Substitutions in a nanobody directed at a DDE-type integrase/transposase/recombinase

The starting design is a 125-residue nanobody (VHH) that sits across several strands and adjoining loops of its target, a DDE-type integrase/transposase/recombinase from Bacteroidota. All structures and binding effects are model predictions, and experiments could show otherwise.

Target sequence, possibly a single domain: MDIERPDSVWVSDITYVGTRTNPSYLALVTDAYSKKIVGYNVSTSLSVDGSLKALKMALNNRKQRQYPLIHHSDRGLQYCSNDYQKLLNDNDITPSRTPTKIQ

Starting design: EVQLVESGGGLVEAGGSLRLSCVASGLTSRLLFMAWFRQVPGQEREFVSHIIVIVDEAYYADSVKGRFTISRDNAKNAMYLQMNELKPDDTAVYYCAAVSRAPASAFRAEEYDFWGQGTQVTVSS

Predicted complex (target, then binder):
Amino acid sequence: MDIERPDSVWVSDITYVGTRTNPSYLALVTDAYSKKIVGYNVSTSLSVDGSLKALKMALNNRKQRQYPLIHHSDRGLQYCSNDYQKLLNDNDITPSRTPTKIQ
Amino acid sequence: EVQLVESGGGLVEAGGSLRLSCVASGLTSRLLFMAWFRQVPGQEREFVSHIIVIVDEAYYADSVKGRFTISRDNAKNAMYLQMNELKPDDTAVYYCAAVSRAPASAFRAEEYDFWGQGTQVTVSS
């Protein structure tokens, strides 16, 4: 898929940013075209709440809704959760996840 | 294009202090992480500290926590490492590192794309 403008594809990632003894996680939502971070959250747990907060920030920063938006991620538990998928669906955002390698 | 230049290394007695600087230039996109690593000959690079640029939040290896402080000057695209209470075990080449993409882990050297040439820190007993 050609990415020709902002707010066409968002990519979500989680980064381990703390130490082994004091874990901390950065959830990011990045615009694939502009490379701009459109949402982020730092949390001490790897729960879906951190990913939801980052997505909500990205939704609040969204500048246009006239073109389709795809949200891409891995198949991590956060991104496959009912709460995360509902938030995407409520905002007419099409989920895309790394394919399962069945073949 | 992105260049990182370290300075501030030198020889210091145990218990002393040094302040390392790292100045970034050639930026075409915002850095997400900046970090300090150190290396003793014959060993792999060891994580020292990093800072999450967007939230200005710092993290430290257990061996330096409480003695080292990372900070940034956004106007100068500079990062600093204040090293207090230095020990002979802190002797190493210190490297500034940075990345503009989301790594899996901020404390692994192979996740960083941009590197300085290093500055020697030697702590005598």

Numbering is sequential along each chain and follows no antibody scheme. In CDR3, the backbone of Pro103, Ala104 and Ala106 hydrogen-bonds to target Thr15 and Tyr16. Binder Phe33, His50, Ile52 and Tyr59 gather around target Val17, while binder Leu32, Ile54 and Val55 cover a largely hydrophobic surface formed by target Leu28, Ile37, Tyr40 and Val42. Every substitution is made in the nanobody, and each variant is built on and compared with the running best, initially the starting design.

1. Changing alanine 102 to tyrosine is predicted to destabilize the complex greatly. This CDR3 alanine rests against target Asp13, whereas the tyrosine lies on target Leu28 and Ile37. Although the ring finds hydrophobic partners, it may be too bulky for the loop to sit comfortably.

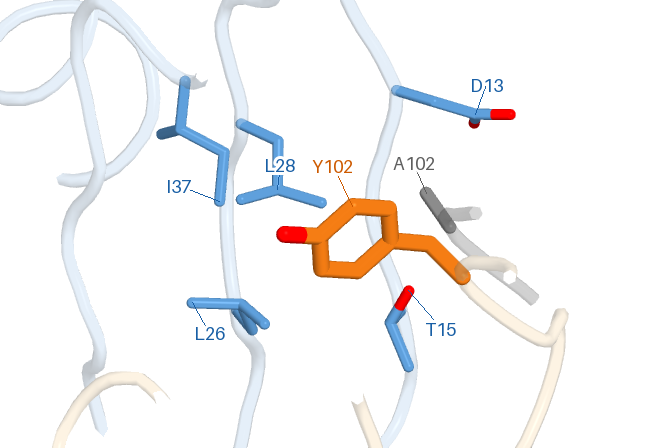
Alanine 102 to tyrosine, with the old side chain in gray, the new one in orange and target residues, including Asp13, Leu28 and Ile37, in blue. Throughout, dashed lines are the polar contacts of just the one model drawn; the discussion ignores those that don't recur across predictions.

2. Phenylalanine 33 to leucine leaves predicted affinity about the same. The CDR1 ring covers target Thr15, Val17 and Leu26, while leucine makes no persistent contact. New contacts elsewhere, from binder Arg30 to target Lys35 and binder Phe107 to target Thr19, may compensate. Phenylalanine is retained.

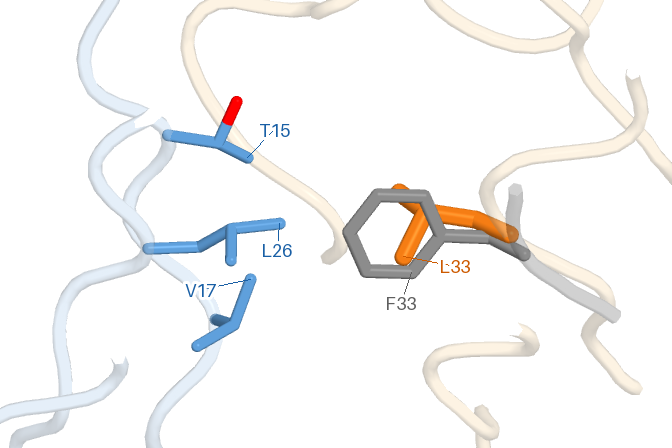
Phenylalanine 33 to leucine, beside target Thr15, Val17 and Leu26.

3. With isoleucine 54 to arginine, predicted affinity falls sharply. The CDR2 isoleucine lies against target Ile37 and Tyr40, but arginine finds no lasting partner, and binder Tyr59 loses its hydrogen bond to target Ser24. A long, charged side chain probably suits this hydrophobic patch poorly.

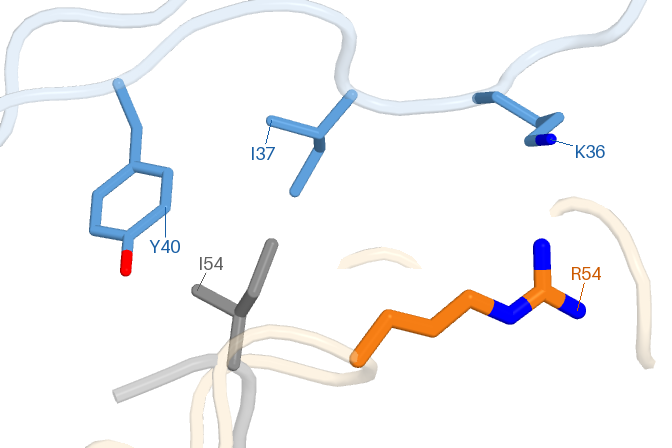
Isoleucine 54 to arginine, near target Lys36, Ile37 and Tyr40.

4. Isoleucine 54 to serine together with proline 103 to asparagine is predicted to weaken binding severely. The variant cannot be placed reliably on the target. Serine offers little to target Ile37 and Tyr40, and removing proline may loosen CDR3 at target Thr15, but the effects cannot be separated.

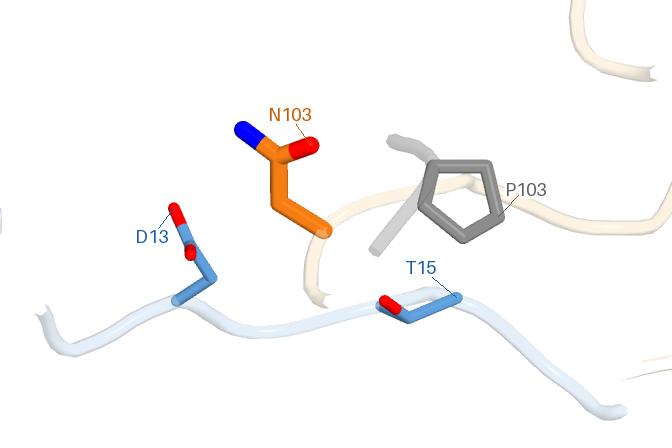
Proline 103 to asparagine near target Asp13 and Thr15, with the variant superimposed on the earlier design's pose.

5. For isoleucine 52 to valine with phenylalanine 107 to isoleucine, the predicted effect is roughly neutral. In CDR2, valine still reaches target Val17. In CDR3, isoleucine keeps the ring's contact with target Tyr16 but not Gly18. Both positions seem to tolerate a smaller hydrophobic residue, though neither substitution is kept.

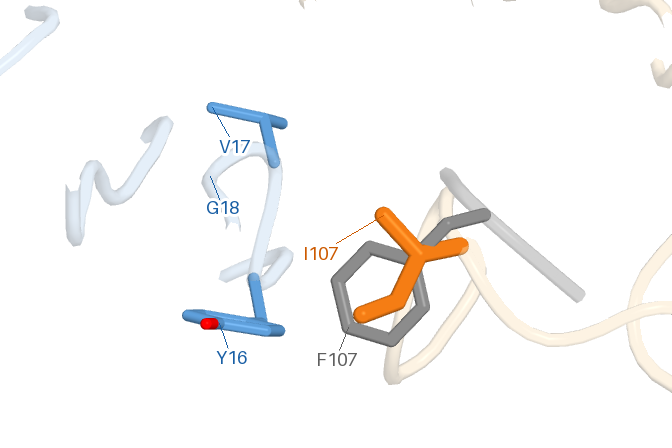
Phenylalanine 107 to isoleucine, alongside target Tyr16, Val17 and Gly18.

6. Pairing phenylalanine 33 to leucine with phenylalanine 107 to tyrosine makes little difference to predicted affinity. Leucine again lacks a stable contact. Tyrosine leaves target Tyr16, lies on Gly18 and Thr19 and hydrogen-bonds to the Gly18 backbone, apparently an even trade. The starting design remains the running best.

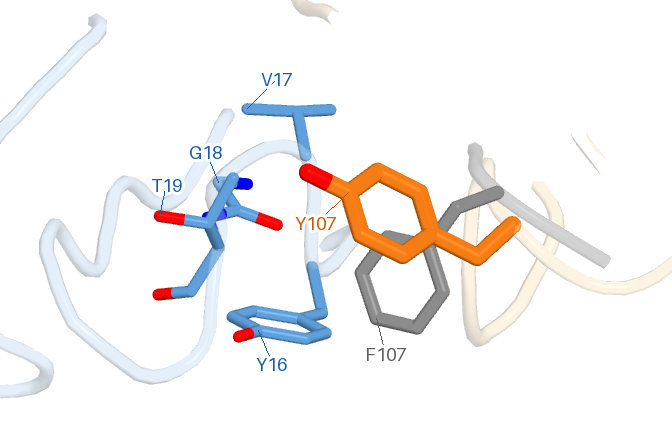
Phenylalanine 107 to tyrosine, with target Tyr16 through Thr19.

7. Histidine 50 to tyrosine plus alanine 102 to phenylalanine has a strongly negative predicted effect. The nanobody shifts, and the hydrogen bond from CDR2 position 50 moves from the backbone of target Val17 to that of Gly18. Binder position 102 exchanges target Asp13 for Leu28, and binder Phe33 loses target Thr15 and Leu26. As in variant 1, a ring at 102 may be too large, although the tyrosine could also contribute.

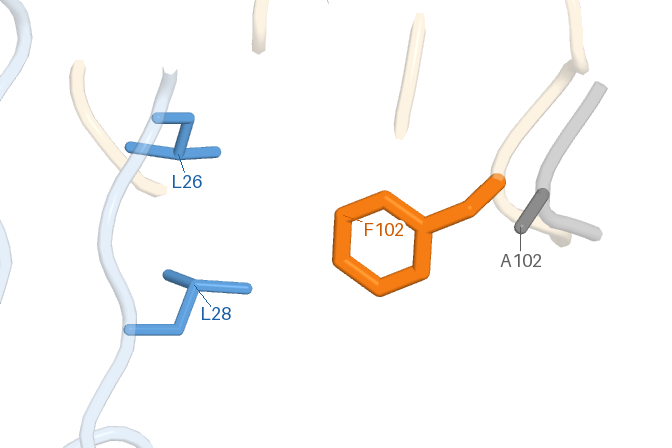
Alanine 102 to phenylalanine near target Leu26 and Leu28, with the old binder superimposed on the new pose.

8. Alanine 106 to proline is predicted to destabilize the complex severely. The alanine touches target Val17 and forms a main-chain hydrogen bond with target Tyr16, whereas the variant has no well-defined binding mode. Proline lacks an amide hydrogen and restricts the backbone, so it probably disrupts this pairing of CDR3 with the target strand.

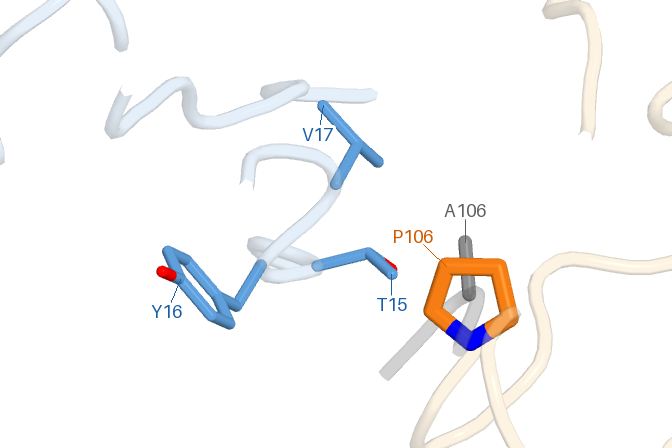
Alanine 106 to proline, beside target Thr15, Tyr16 and Val17.

9. When phenylalanine 33 to glutamine is combined with glutamate 57 to asparagine, predicted affinity falls steeply. No dependable placement emerges. The CDR2 glutamate only grazes target Val42, so a polar residue facing target Val17 and Leu26 from position 33 is a plausible cause, though it is not tested alone.

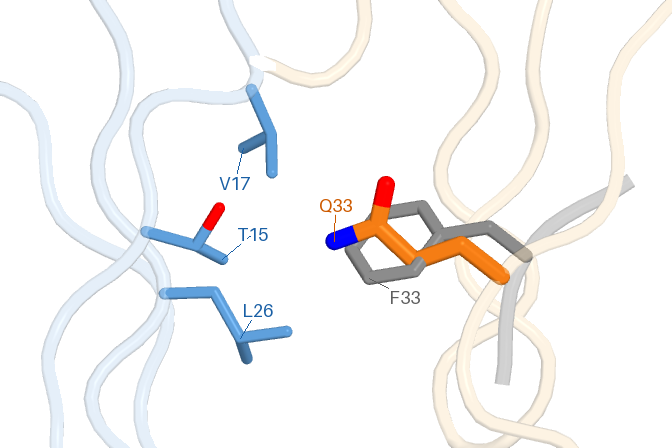
Phenylalanine 33 to glutamine, with target Thr15, Val17 and Leu26.

10. Glutamate 57 to glutamine with alanine 104 to lysine is predicted to strengthen binding. Glutamine still just brushes target Val42, lysine preserves the main-chain bond to target Tyr16, and binder Arg30 gains contact with target Lys35. These contacts explain little. Both substitutions make the binder more positive, which might suit acidic target residues. The pair is carried forward in the new running best.

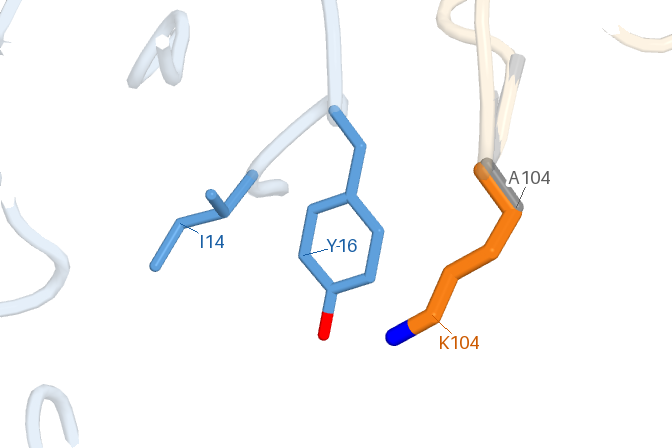
Alanine 104 to lysine, next to target Ile14 and Tyr16.

11. For tyrosine 59 to leucine with proline 103 to valine, the predicted effect is negative. In CDR2, leucine still meets target Val17 and Gly18 but cannot hydrogen-bond to Ser24. Valine keeps the backbone bond to target Thr15 without proline's packing there, and binder Phe107 loses target Gly18. Any of these losses could matter.

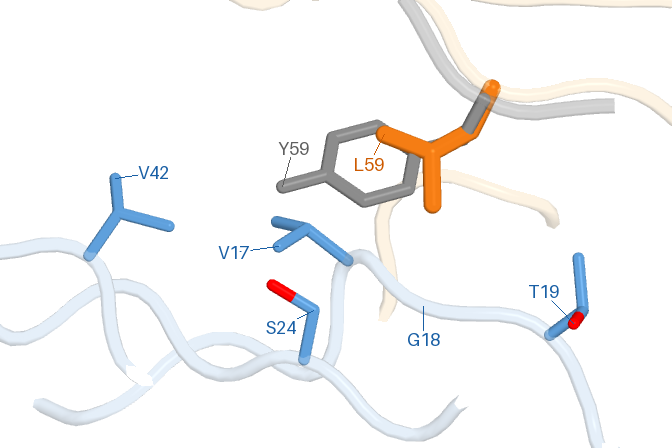
Tyrosine 59 to leucine, near target Val17, Gly18 and Ser24.

12. Isoleucine 52 to phenylalanine plus serine 105 to alanine is predicted to weaken binding. Position 52 moves from target Val17 to Leu26 and Leu28, while CDR3 position 105 stays marginal to the interface. Binder Ile54 loses target Tyr40, and binder Tyr59 its bond to target Ser24, suggesting that the ring displaces its CDR2 neighbors.

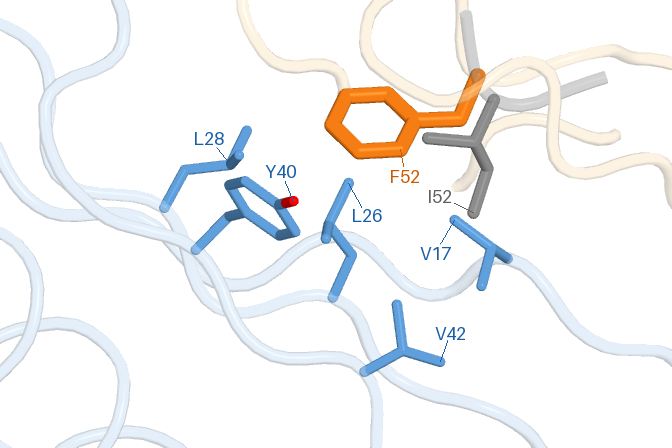
Isoleucine 52 to phenylalanine, among target Val17, Leu26, Leu28 and Tyr40.

13. Together, isoleucine 52 to valine and tyrosine 59 to aspartate are predicted to destabilize the complex greatly. The nanobody's position becomes uncertain. Because the valine is tolerated in variant 5, suspicion falls on aspartate, which would bring a charge against target Val17 and may be too short to reach target Ser24.

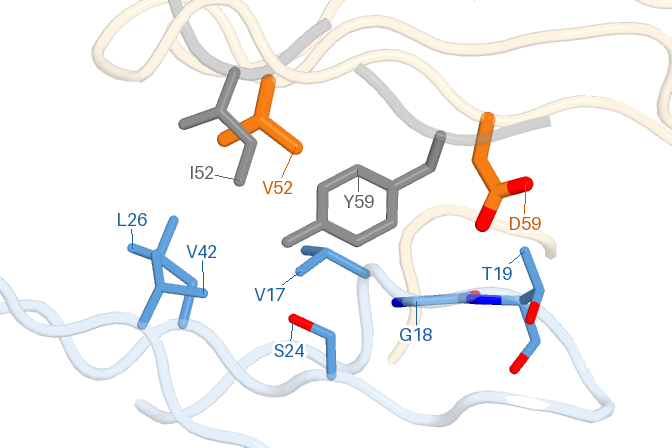
Tyrosine 59 to aspartate and isoleucine 52 to valine, with target Val17, Gly18, Ser24 and Leu26.

14. With valine 55 to threonine and alanine 106 to valine, predicted affinity falls. CDR2 position 55 still meets target Tyr40, and position 106 keeps its hold on target Tyr16 and Val17. Binder Lys104 even gains a salt bridge to target Asp74, so the contacts do not account for the decline.

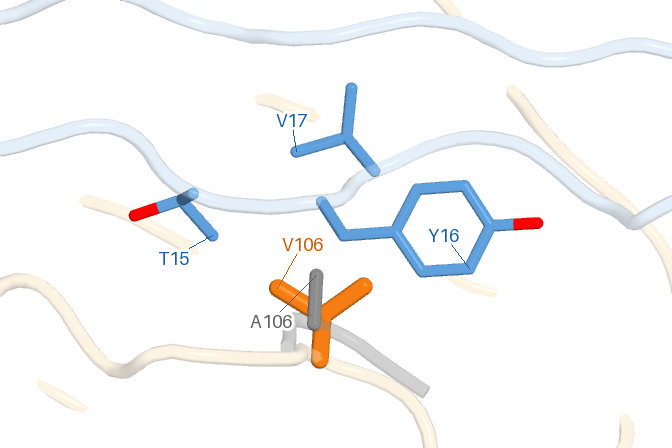
Alanine 106 to valine, beside target Thr15, Tyr16 and Val17.

15. Phenylalanine 33 to tyrosine with phenylalanine 107 to tyrosine is predicted to weaken binding greatly. Both rings keep their partners, and binder Tyr33 adds a hydrogen bond to target Thr15, leaving no obvious loss of contact. Since tyrosine at 107 is tolerated in variant 6, the cost may lie in burying a hydroxyl at 33, near target Val17 and Leu26.

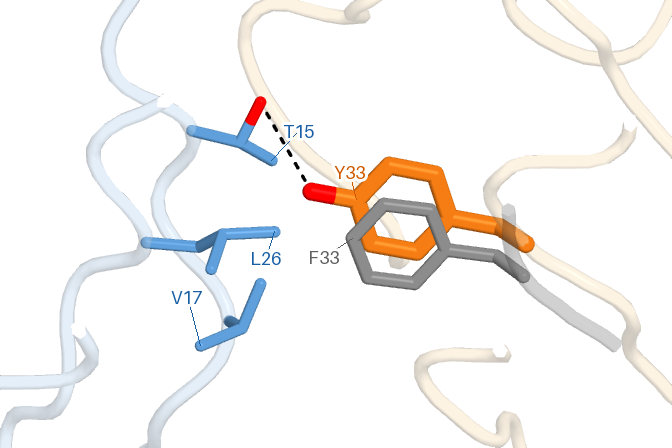
Phenylalanine 33 to tyrosine, near target Thr15, Val17 and Leu26.

16. Leucine 32 to phenylalanine is predicted to stabilize the complex. In the running best, this CDR1 leucine contacts only target Ile37, whereas the ring spans both Ile37 and Leu28. The larger side chain probably covers this hydrophobic surface more fully. The gain belongs to this substitution alone, and it is carried forward.

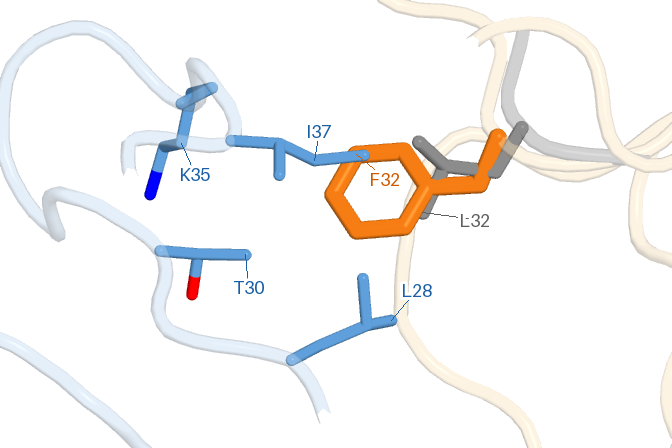
Leucine 32 to phenylalanine, with target Leu28, Thr30, Lys35 and Ile37.

17. With arginine 30 to glutamine and phenylalanine 107 to leucine, predicted affinity rises. The CDR1 arginine lies against target Lys35, while glutamine rests on target Ile37 and hydrogen-bonds to its backbone. Leucine preserves the contacts with target Tyr16 and Gly18. Trading neighboring positive charges for a hydrogen bond may help, but neither substitution is isolated. Both enter the running best.

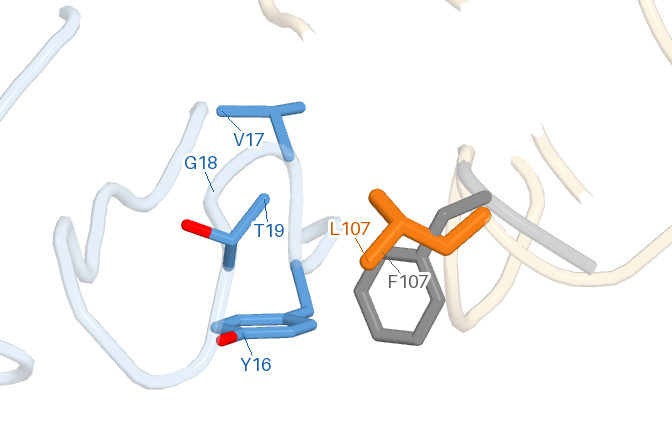
Phenylalanine 107 to leucine, alongside target Tyr16 through Thr19.

18. Phenylalanine 33 to glycine with histidine 50 to leucine has a strongly negative predicted effect. Neither new residue engages the target consistently, so both rings' packing on target Val17 disappears, along with the histidine's bond to its backbone. Binder Tyr59 also loses target Gly18 and Ser24. The cluster around target Val17 appears to come apart.

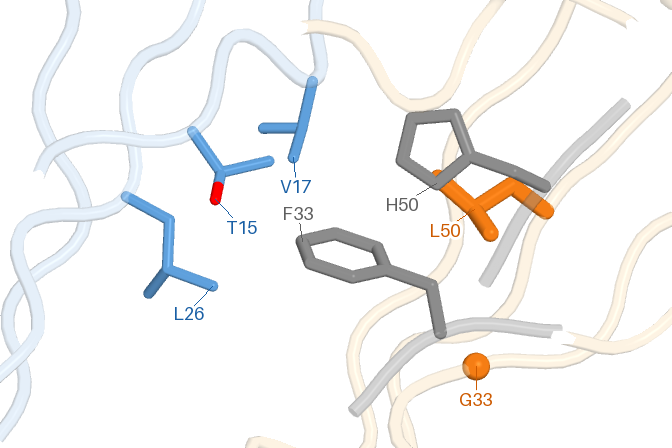
Phenylalanine 33 to glycine and histidine 50 to leucine, near target Thr15, Val17 and Leu26.

19. Tyrosine 59 to arginine leaves predicted binding essentially unchanged. Arginine gives up the ring's packing on target Val17, Gly18 and Ser24 but still hydrogen-bonds to that serine, and binder Val55 regains target Val42. The hydrogen bond may matter more here than the ring. Tyrosine is retained.

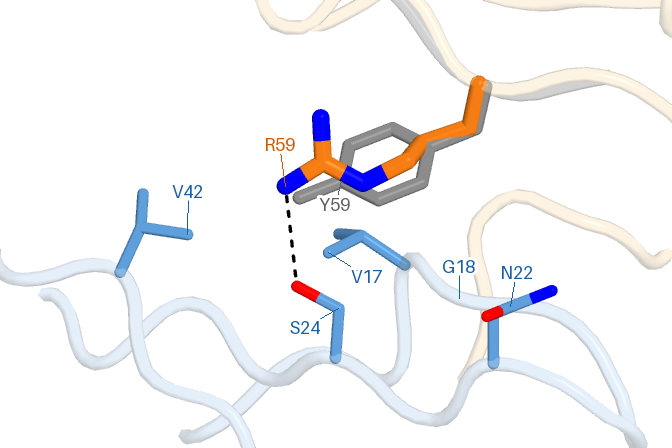
Tyrosine 59 to arginine, with target Val17, Gly18 and Ser24.

The best design overall is variant 17, whose predicted binding is far stronger than that of the starting design and whose interface is modelled with confidence. It carries arginine 30 to glutamine, leucine 32 to phenylalanine, glutamate 57 to glutamine, alanine 104 to lysine and phenylalanine 107 to leucine.

Final design: EVQLVESGGGLVEAGGSLRLSCVASGLTSQLFFMAWFRQVPGQEREFVSHIIVIVDQAYYADSVKGRFTISRDNAKNAMYLQMNELKPDDTAVYYCAAVSRAPKSALRAEEYDFWGQGTQVTVSS

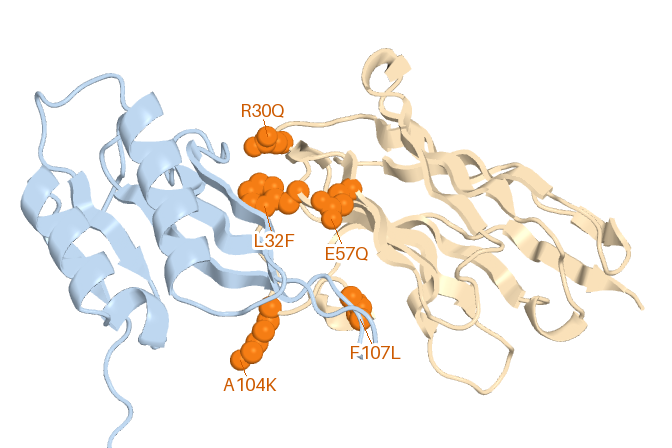
The final complex, with the target in pale blue, the binder in pale orange and side chains that differ from the start as orange spheres.

The predictions favor a binder whose CDR3 backbone pairs with the target strand at Thr15 and Tyr16, with alanine at binder positions 102 and 106 and proline at 103. Position 104 accommodates lysine, favored together with glutamine at 57, and 107 accepts several hydrophobic side chains. Around target Val17, the preferred binder residues are phenylalanine or leucine at 33, histidine at 50, isoleucine or valine at 52, and a side chain at 59 that can hydrogen-bond to target Ser24. Over target Leu28, Ile37 and Tyr40, the predictions favor phenylalanine at binder position 32 and branched hydrophobic residues at 54 and 55, with glutamine at 30 reaching the target backbone.

The clearest things to avoid in the binder are an aromatic ring at 102, proline at 106 and arginine at 54. On the less direct evidence of paired substitutions, the predictions also disfavor polar groups at 33, a bulky ring at 52, aspartate at 59 and the loss of histidine at 50.